# Shaping a minibinder against ribose-phosphate pyrophosphokinase 1

A proline, its side chain closed into a ring with the backbone, sits in a loop near the C-terminus of our target, ribose-phosphate pyrophosphokinase 1 (prs1) from *Archaeoglobus fulgidus*.

Target sequence: MVILVGGTNGLMALKVAKISGLPLCYSHVDRYPDGEKYFRFASNIDGEDVVIFNSMHPNPDEIIFETLLIAETAYSNGARSVTCVFPYFAYARSLDTVKGEALPIKTVVKVLKAAGVKKIITVDFHLQENVFGVEHVDLTGMEKLAEYCLEEFSDSFTVLAPDEKAAFWAEKFAAKANCDVVALRKIRIDAENVIIDDLRTGVEGDVVIVDDIVSTGGTVCQAARIAKRAGARRVFVACTHAILARDAMMRILESGIEDIVSTDTILSPVSHVSVADVIASALS

Starting minibinder, 110 residues: SPEDKIEELAQLIEKLVDRIEKLASKGDPRELLEEIYELAEAIWRLFEEALKLGNPDIAEEVIQLAEAILDLLEEIYNLARQGSPEKLRDKIKRLAELIQTLKDKLEQLS

Structure prediction before any mutation:
Amino acid sequence: MVILVGGTNGLMALKVAKISGLPLCYSHVDRYPDGEKYFRFASNIDGEDVVIFNSMHPNPDEIIFETLLIAETAYSNGARSVTCVFPYFAYARSLDTVKGEALPIKTVVKVLKAAGVKKIITVDFHLQENVFGVEHVDLTGMEKLAEYCLEEFSDSFTVLAPDEKAAFWAEKFAAKANCDVVALRKIRIDAENVIIDDLRTGVEGDVVIVDDIVSTGGTVCQAARIAKRAGARRVFVACTHAILARDAMMRILESGIEDIVSTDTILSPVSHVSVADVIASALS
Amino acid sequence: SPEDKIEELAQLIEKLVDRIEKLASKGDPRELLEEIYELAEAIWRLFEEALKLGNPDIAEEVIQLAEAILDLLEEIYNLARQGSPEKLRDKIKRLAELIQTLKDKLEQLS
């Protein structure tokens, strides 16, 4: 079994290789003058089980195509199997569509299968179910995030899920932190605006808002304002995947959120919690 | 090409370190935090581009150095938020030294 470091989050792939003791597989990646991608294995992978490591951020379409190109090239060069580790898996927003709307996760799954991918490993996959039609192992960063928050943020806090779907991850986090969970409910005002319903009971002490993904920060900022109005002392954020789109980080800091932490599934200034050991254990 | 992007990122990183050193002296915490985020992203991109070289000689020392730089960025971020300007300046000087060491290692491997 050899690890191929993909186009993104290569530092996590190197950590996983070090922890697992699995060898690296080397490659040359470039572009032709017209922008077409070039790929070539620099290692002999004949008879090997190849593990492709790629996080689907910031350029998910490019990363998906690169993964397909690598998988096909691996089999053409005698690979026995291809496993993909996608620490962050994009296009997993919903399984529900309106008429005429694309369902991109269905397309991505079809092309991964067609390229011969036999196993997919993810961390805190947003859809919370196997949609792949191949072996899927979904890992969690929530216990690691809980340990970090207990050590670095507060030794006693309430966990706040910003919506009912986030309760799934918030409960995993809270089980490790041995604390209570409160889930907020979203109320849709119009097509462009959603608000979070106010807490009916007071909250005392520190609060950690927990979700799998923080993108623009709007949801966690709104949840933080509600927690503060309910009596929270300090409000923190913990998430698996910190996309932090646009000015999210400044918006979060200006909203009165004390600090934010994420795992290293997406590398960022706040990705202080590594899940490399969790992934390494899944490869053994 | 990954080599061209590495050179561009190295130049950006040097400029960002210089700006952060100046901002640490002036004590403007919001502008300082913005520059630290930009620096962290540039360093992440530098490591990603270096891995695309497909260099079979990526050594334990380069991996450990990358980890040390990222750990130091976390310390710098925390010190910047706490407003500890003397400790911050010492950590920024250490960061500049590690970045120079990384550049030297990457040149040996290219």
């Amino acid at each position: 079994m050899v690890i191929l470091v993909g186009g993104t989050n290569g530092l996590m792939a190197l950590k996983v290789a070090k922890i697992s003791g699995l060898p690296l597989c080397y490659s040359h990646v470039d572009r032709y003058p017209d922008g077409e991608k070039y790929f070539r294995f620099a290692s002999n992978i004949d008879g090997e089980d190849v593990v492709i490591f790629n996080s689907m951020h910031p350029n998910p379409d490019e990363i998906i195509f690169e993964t397909l190109l690598i998988a096909e090239t691996a089999y053409s060069n005698g690979a026995r199997s291809v496993t993909c580790v996608f620490p962050y898996f994009a296009y997993a927003r919903s399984l529900d569509t309106v008429k005429g709307e694309a369902l991109p996760i269905k397309t991505v799954v079809k092309v991964l299968k067609a390229a011969g991918v036999k196993k997919i490993i993810t961390v805190d996959f947003h859809l919370q179910e196997n949609v792949f039609g191949v072996e899927h192992v979904d890992l969690t960063g929530m216990e690691k995030l809980a340990e970090y928050c207990l050590e670095e943020f507060s030794d006693s806090f309430t966990v706040l899920a910003p919506d009912e779907k986030a309760a799934f991850w918030a409960e995993k986090f809270a089980a490790k932190a041995n604390c209570d969970v409160v889930a907020l409910r979203k109320i849709r005002i119009d097509a462009e605006n959603v608000i979070i319903d106010d807490l009916r009971t007071g909250v005392e002490g520190d609060v950690v808002i927990v979700d799998d993904i923080v993108s623009t920060g709007g949801t966690v900022c709104q949840a933080a304002r509600i927690a503060k109005r309910a009596g929270a002392r300090r409000v923190f954020v913990a998430c698996t995947h910190a996309i932090l789109a646009r000015d999210a980080m400044m918006r979060i800091l200006e909203s009165g959120i004390e600090d934010i932490v994420s795992t290293d599934t997406i590398l960022s200034p706040v990705s202080h919690v590594s899940v490399a050991d969790v992934i390494a254990s899944a490869l053994s | 090409s990954p080599e061209d992007k590495i050179e561009e990122l190295a130049q950006l990183i040097e400029k960002l370190v210089d700006r952060i050193e100046k901002l640490a002296s002036k004590g403007d915490p919001r502008e300082l935090l913005e520059e630290i985020y930009e620096l962290a992203e540039a360093i992440w991109r530098l490591f990603e581009e270096a891995l695309k070289l497909g260099n079979p000689d990526i050594a334990e020392e380069v991996i450990q150095l990358a980890e040390a730089i990222l750990d130091l960025l976390e310390e710098i971020y925390n010190l910047a938020r706490q407003g500890s300007p003397e400790k911050l300046r010492d950590k920024i000087k250490r960061l500049a030294e590690l970045i120079q060491t990384l550049k030297d290692k990457l040149e040996q491997l290219s």

All structures and binding effects here are model predictions, not experimental findings. Each mutant is built on the best design so far and compared with it.

## Binder positions 34 and 70

The first mutant combines E34W in binder helix 2 with L70R in helix 3. The starting design cannot be placed reliably on the target, so neither old residue has contacts to read. In the model, the pair appears highly beneficial to binding, and both changes are kept. Binder W34 rests against target R246, while binder R70 sits near another positive charge, target K15. The gain seems to come despite that repulsion, but neither change can be credited alone.

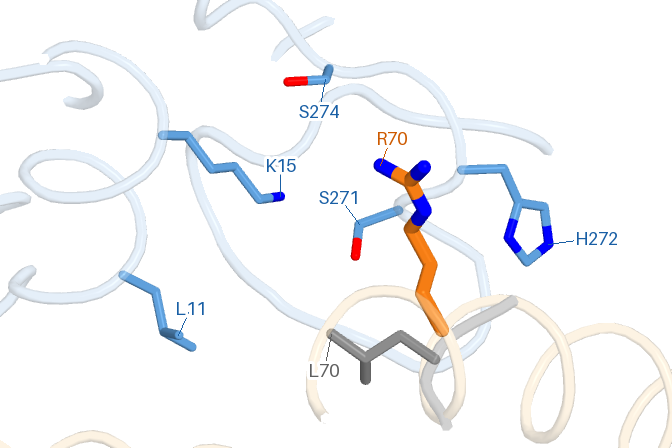
L70R near target L11, K15 and H272, with the old side chain gray, the new one orange and target residues blue. Only one of the repeated predictions is pictured each time, with dashes for its possible hydrogen bonds; the text goes by what most predictions agree on, which may be fewer bonds.

Next we look at W34K with R70F, replacing the tryptophan on target R246 and the arginine near target K15. The predicted call is slightly enhanced binding, making this the best design so far. Binder K34 only grazes target D247 and M250, and F70 settles on target L11. Removing the repulsion may help, perhaps offset by contacts lost elsewhere with target N9 and L11.

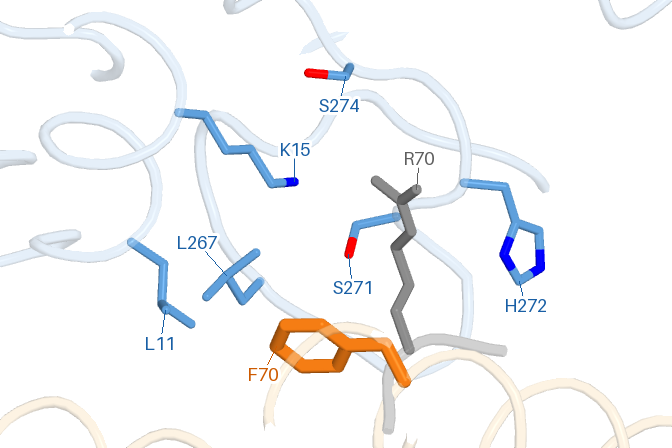
R70F near target L11, K15 and L267.

K34L with F70L replaces the lysine grazing target D247 and M250 and the ring on target L11. From what the model says, this likely diminishes binding greatly, so K34 and F70 stay. Binder L34 lies against target M250, L70 hardly reaches target L11, and binder R30 stops packing against target E254. These losses may outweigh the gains, which include a salt bridge from binder E38 to target R246.

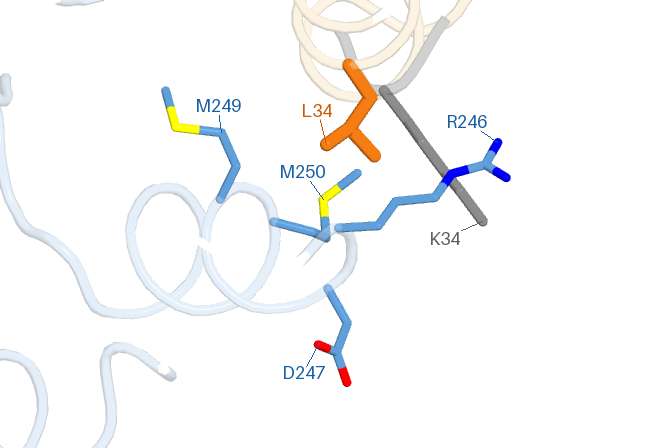
K34L near target R246, D247 and M250.

## The binder's N-terminus

P2H replaces a proline nestled against H28 and D30 on a target strand. In this variant, the modelled bond with the target is far weaker than in the best design so far, and P2 stays. The histidine hydrogen-bonds to the backbone of target V29, but binder R30 trades its salt bridge with target E254 for one with D247, and binder L51 leaves target V5. Such scattered effects suggest that the whole binder shifts without the compact proline.

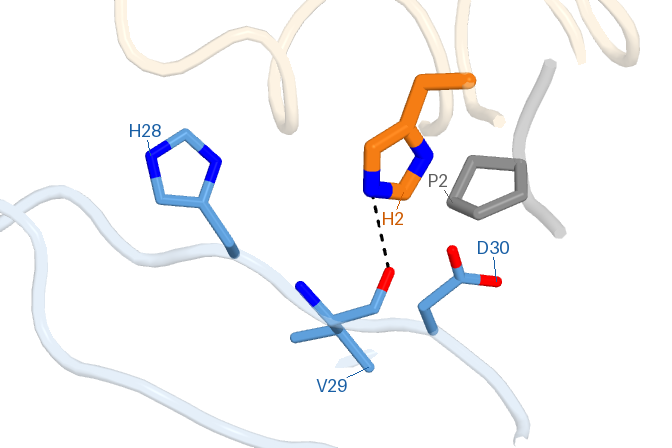
P2H beside target H28, V29 and D30.

## Around target L11 and L267

E60L with F70L replaces a glutamate that has no lasting target contact and, again, the ring on target L11. The predicted interface is plausibly as stable as before, and neither change is kept. Binder L60 finds no partner, while L70 brushes target L11 and K15. Leucine thus seems tolerable at position 70, which casts suspicion on K34L for the earlier large loss.

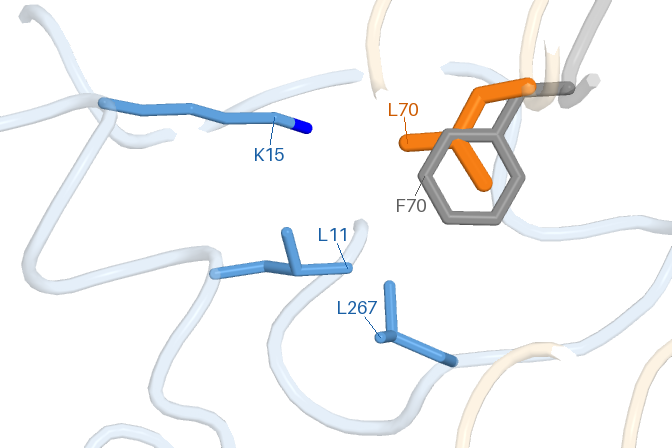
F70L near target L11, K15 and L267.

F70M, made alone, swaps the ring on target L11 for a flexible chain. The model flags a possible slight affinity gain, and M70 is carried forward. The methionine holds no persistent target contact here, so the contacts do not explain the improvement.

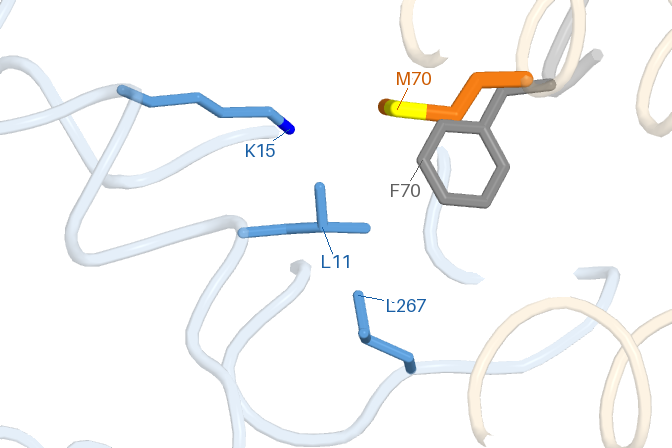
F70M near target L11, K15 and L267.

A66V enlarges a helix 3 alanine that just reaches target L11. It appears strongly detrimental to predicted binding, so A66 stays. The valine makes no stable contact, and although new contacts form elsewhere, binder R30, F47 and L51 lose their packing against target M250, L11 and V5, respectively. Valine branches close to the backbone and suits helices less well than alanine, so it may disturb how the binder sits.

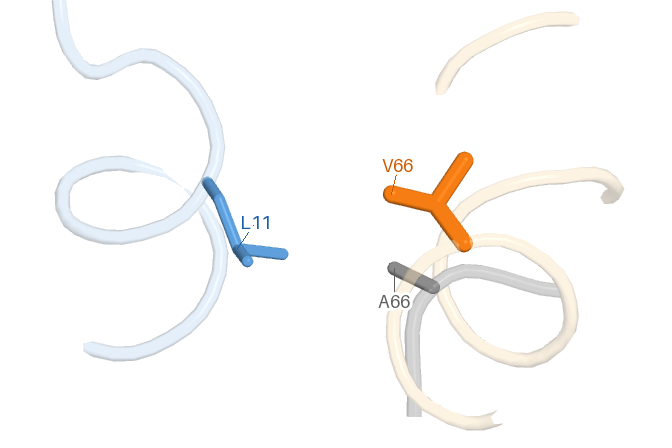
A66V beside target L11.

E41L with M70L replaces two binder residues that lack steady target contacts. The prediction calls binding essentially unchanged, and neither is kept. Binder L41 skims target L267, and L70 skims target L11 and K15. Such glancing contacts probably bury too little surface to matter.

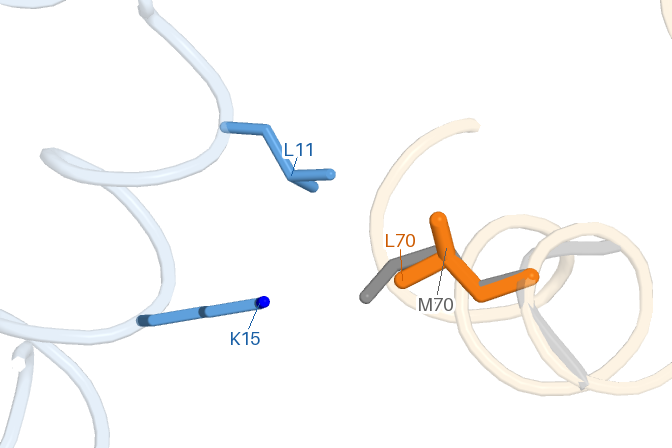
M70L near target L11 and K15.

## Helix 2 and the target's loops

W44Y with M70L replaces a tryptophan lying against target L267, along with the unengaged methionine. According to the model, this likely has little effect on binding, so W44 and M70 remain. Binder Y44 covers target L267 and S268 and hydrogen-bonds to the S268 backbone, while L70 again brushes target L11 and K15. The new hydrogen bond may merely repay the cost of stripping water from its partners.

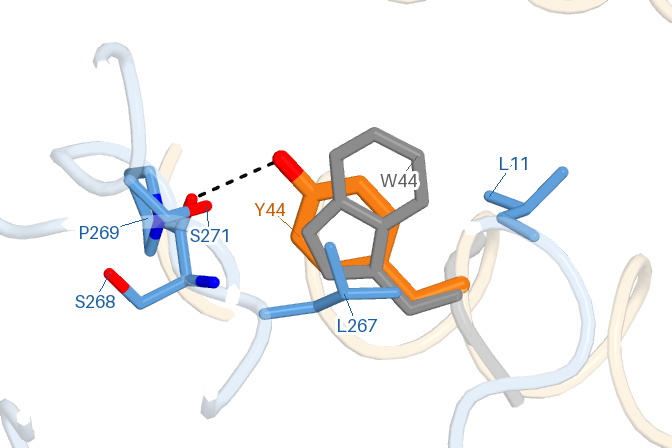
W44Y near target L267, S268 and P269.

Y37F removes the hydroxyl from a binder ring resting on target P269. The computed association is stronger than in the best design so far, and F37 is carried forward. Its ring now meets both target M249 and P269, and binder A66 closes on target L11. A plain hydrocarbon ring probably suits this nonpolar patch better than one whose hydroxyl needs water or a polar partner.

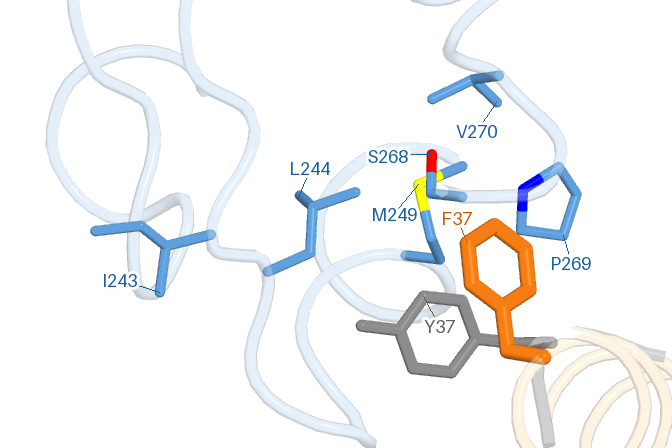
Y37F near target L244, M249 and P269.

Another mutant combines F37Y, M70L and L73F. Beforehand, binder F37 lies on target M249 and P269, M70 now grazes target L267 and S271, and L73 just reaches target P269. The modelled interface is plausibly less stable, and the changes are dropped. Binder Y37 keeps both partners and adds target M250, L70 brushes target K15, and F73 has no lasting contact. Binder S1 also loses its hydrogen bond to target D30. The restored hydroxyl may contribute, though this mutant does not isolate it.

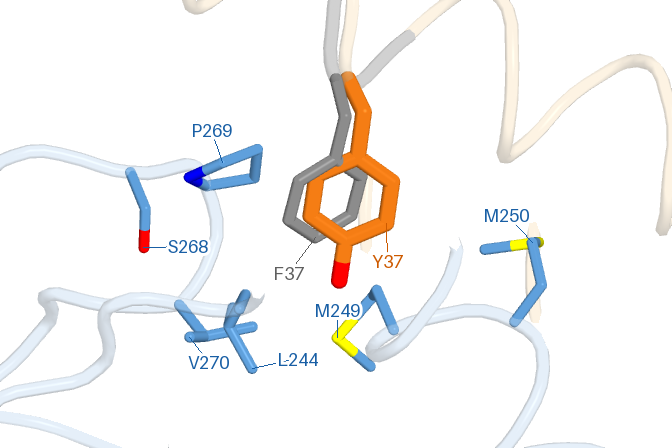
F37Y near target M249, M250 and P269.

F37Y and M70L next come with E41Y, replacing the ring on target M249 and P269, the methionine grazing target L267 and S271, and a glutamate without a steady partner. The model flags a possible affinity loss, so none is kept. Binder Y37 retains the ring's contacts, Y41 skims target L267, and L70 is unengaged. The contacts explain little, but the result fits a cost for the hydroxyl at position 37.

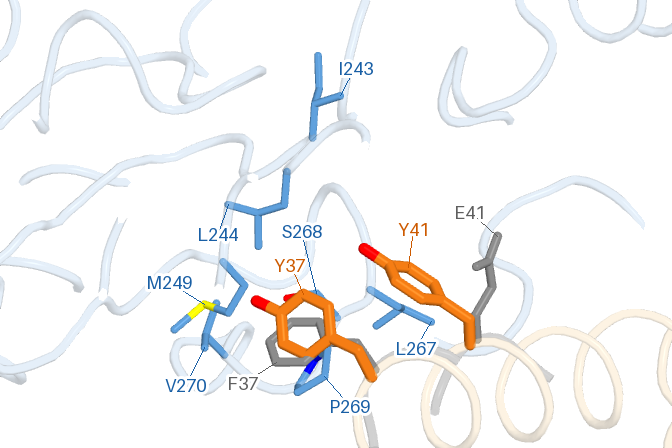
F37Y and E41Y near target M249, L267 and P269.

The same F37Y and M70L pair is then joined by E48M. Binder E48 lies against target T8 and hydrogen-bonds to the backbone of target N9. The combination appears severely detrimental to predicted binding and is discarded. No reliable pose remains, so there are no new contacts to inspect. Methionine cannot reproduce a carboxylate's hydrogen bonding, so a lost anchor is a reasonable inference, though the three changes act together.

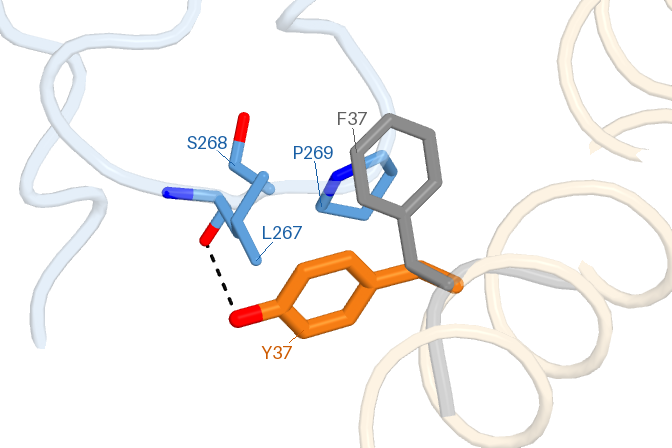
F37Y near target L267, S268 and P269, with the old binder laid onto the new pose.

Now we look at F37Y and M70L with N55D, which adds a charge at a binder loop position lacking steady target contact. The predicted call is reduced binding, and the mutant is set aside. Binder D55 remains unengaged, Y37 rests on target M249 and P269, and L70 grazes target L11. The tyrosine is again a plausible cause, since Y37F alone improves the prediction.

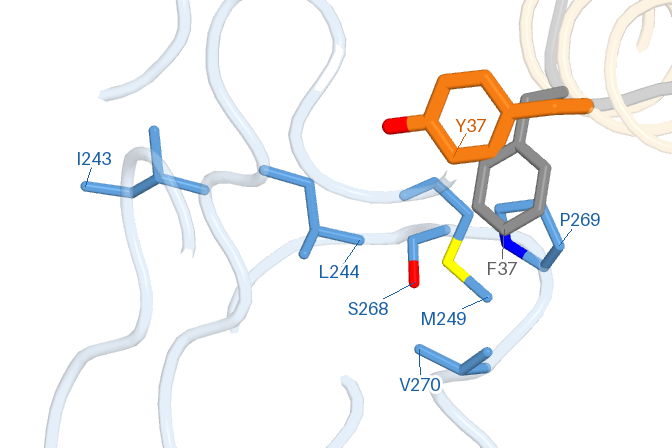
F37Y near target M249, P269 and V270.

## The whole interface

The best design overall is the Y37F mutant, which differs from the start by E34K, Y37F and L70M. It is predicted to bind far better than the starting design, with a confidently modelled interface.

Final sequence: SPEDKIEELAQLIEKLVDRIEKLASKGDPRELLKEIFELAEAIWRLFEEALKLGNPDIAEEVIQLAEAIMDLLEEIYNLARQGSPEKLRDKIKRLAELIQTLKDKLEQLS

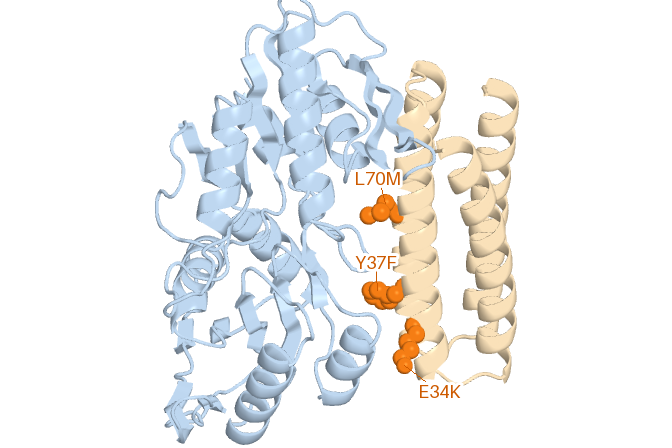
The final complex, with the target pale blue, the binder pale orange and side chains that differ from the start as orange spheres.

The predictions favor a nonpolar center. Binder F37, A40, W44 and Y77 gather around target P269, with F37 and Y77 also meeting target M249. Position 37 prefers phenylalanine to tyrosine, whereas position 44 seems to accept tryptophan or tyrosine. Binder L51 and I63 cover target L14, and a small alanine at position 66 suits target L11. Methionine has a slight edge at binder position 70 despite making little contact.

Polar contacts surround this center, though most are not tested directly. Binder R30 and R81 form salt bridges with target E254 and D259, respectively, and binder E48 hydrogen-bonds to the backbone of target N9. The backbones of binder S1, K52 and G54 hold the target strand from S27 to D30, with binder P2 tucked alongside.

The predictions argue against histidine at binder position 2, valine at 66 and tyrosine at 37. Less certainly, because the evidence comes from combined changes, they also favor avoiding leucine at 34, methionine at 48 and a positive charge at 70 beside target K15.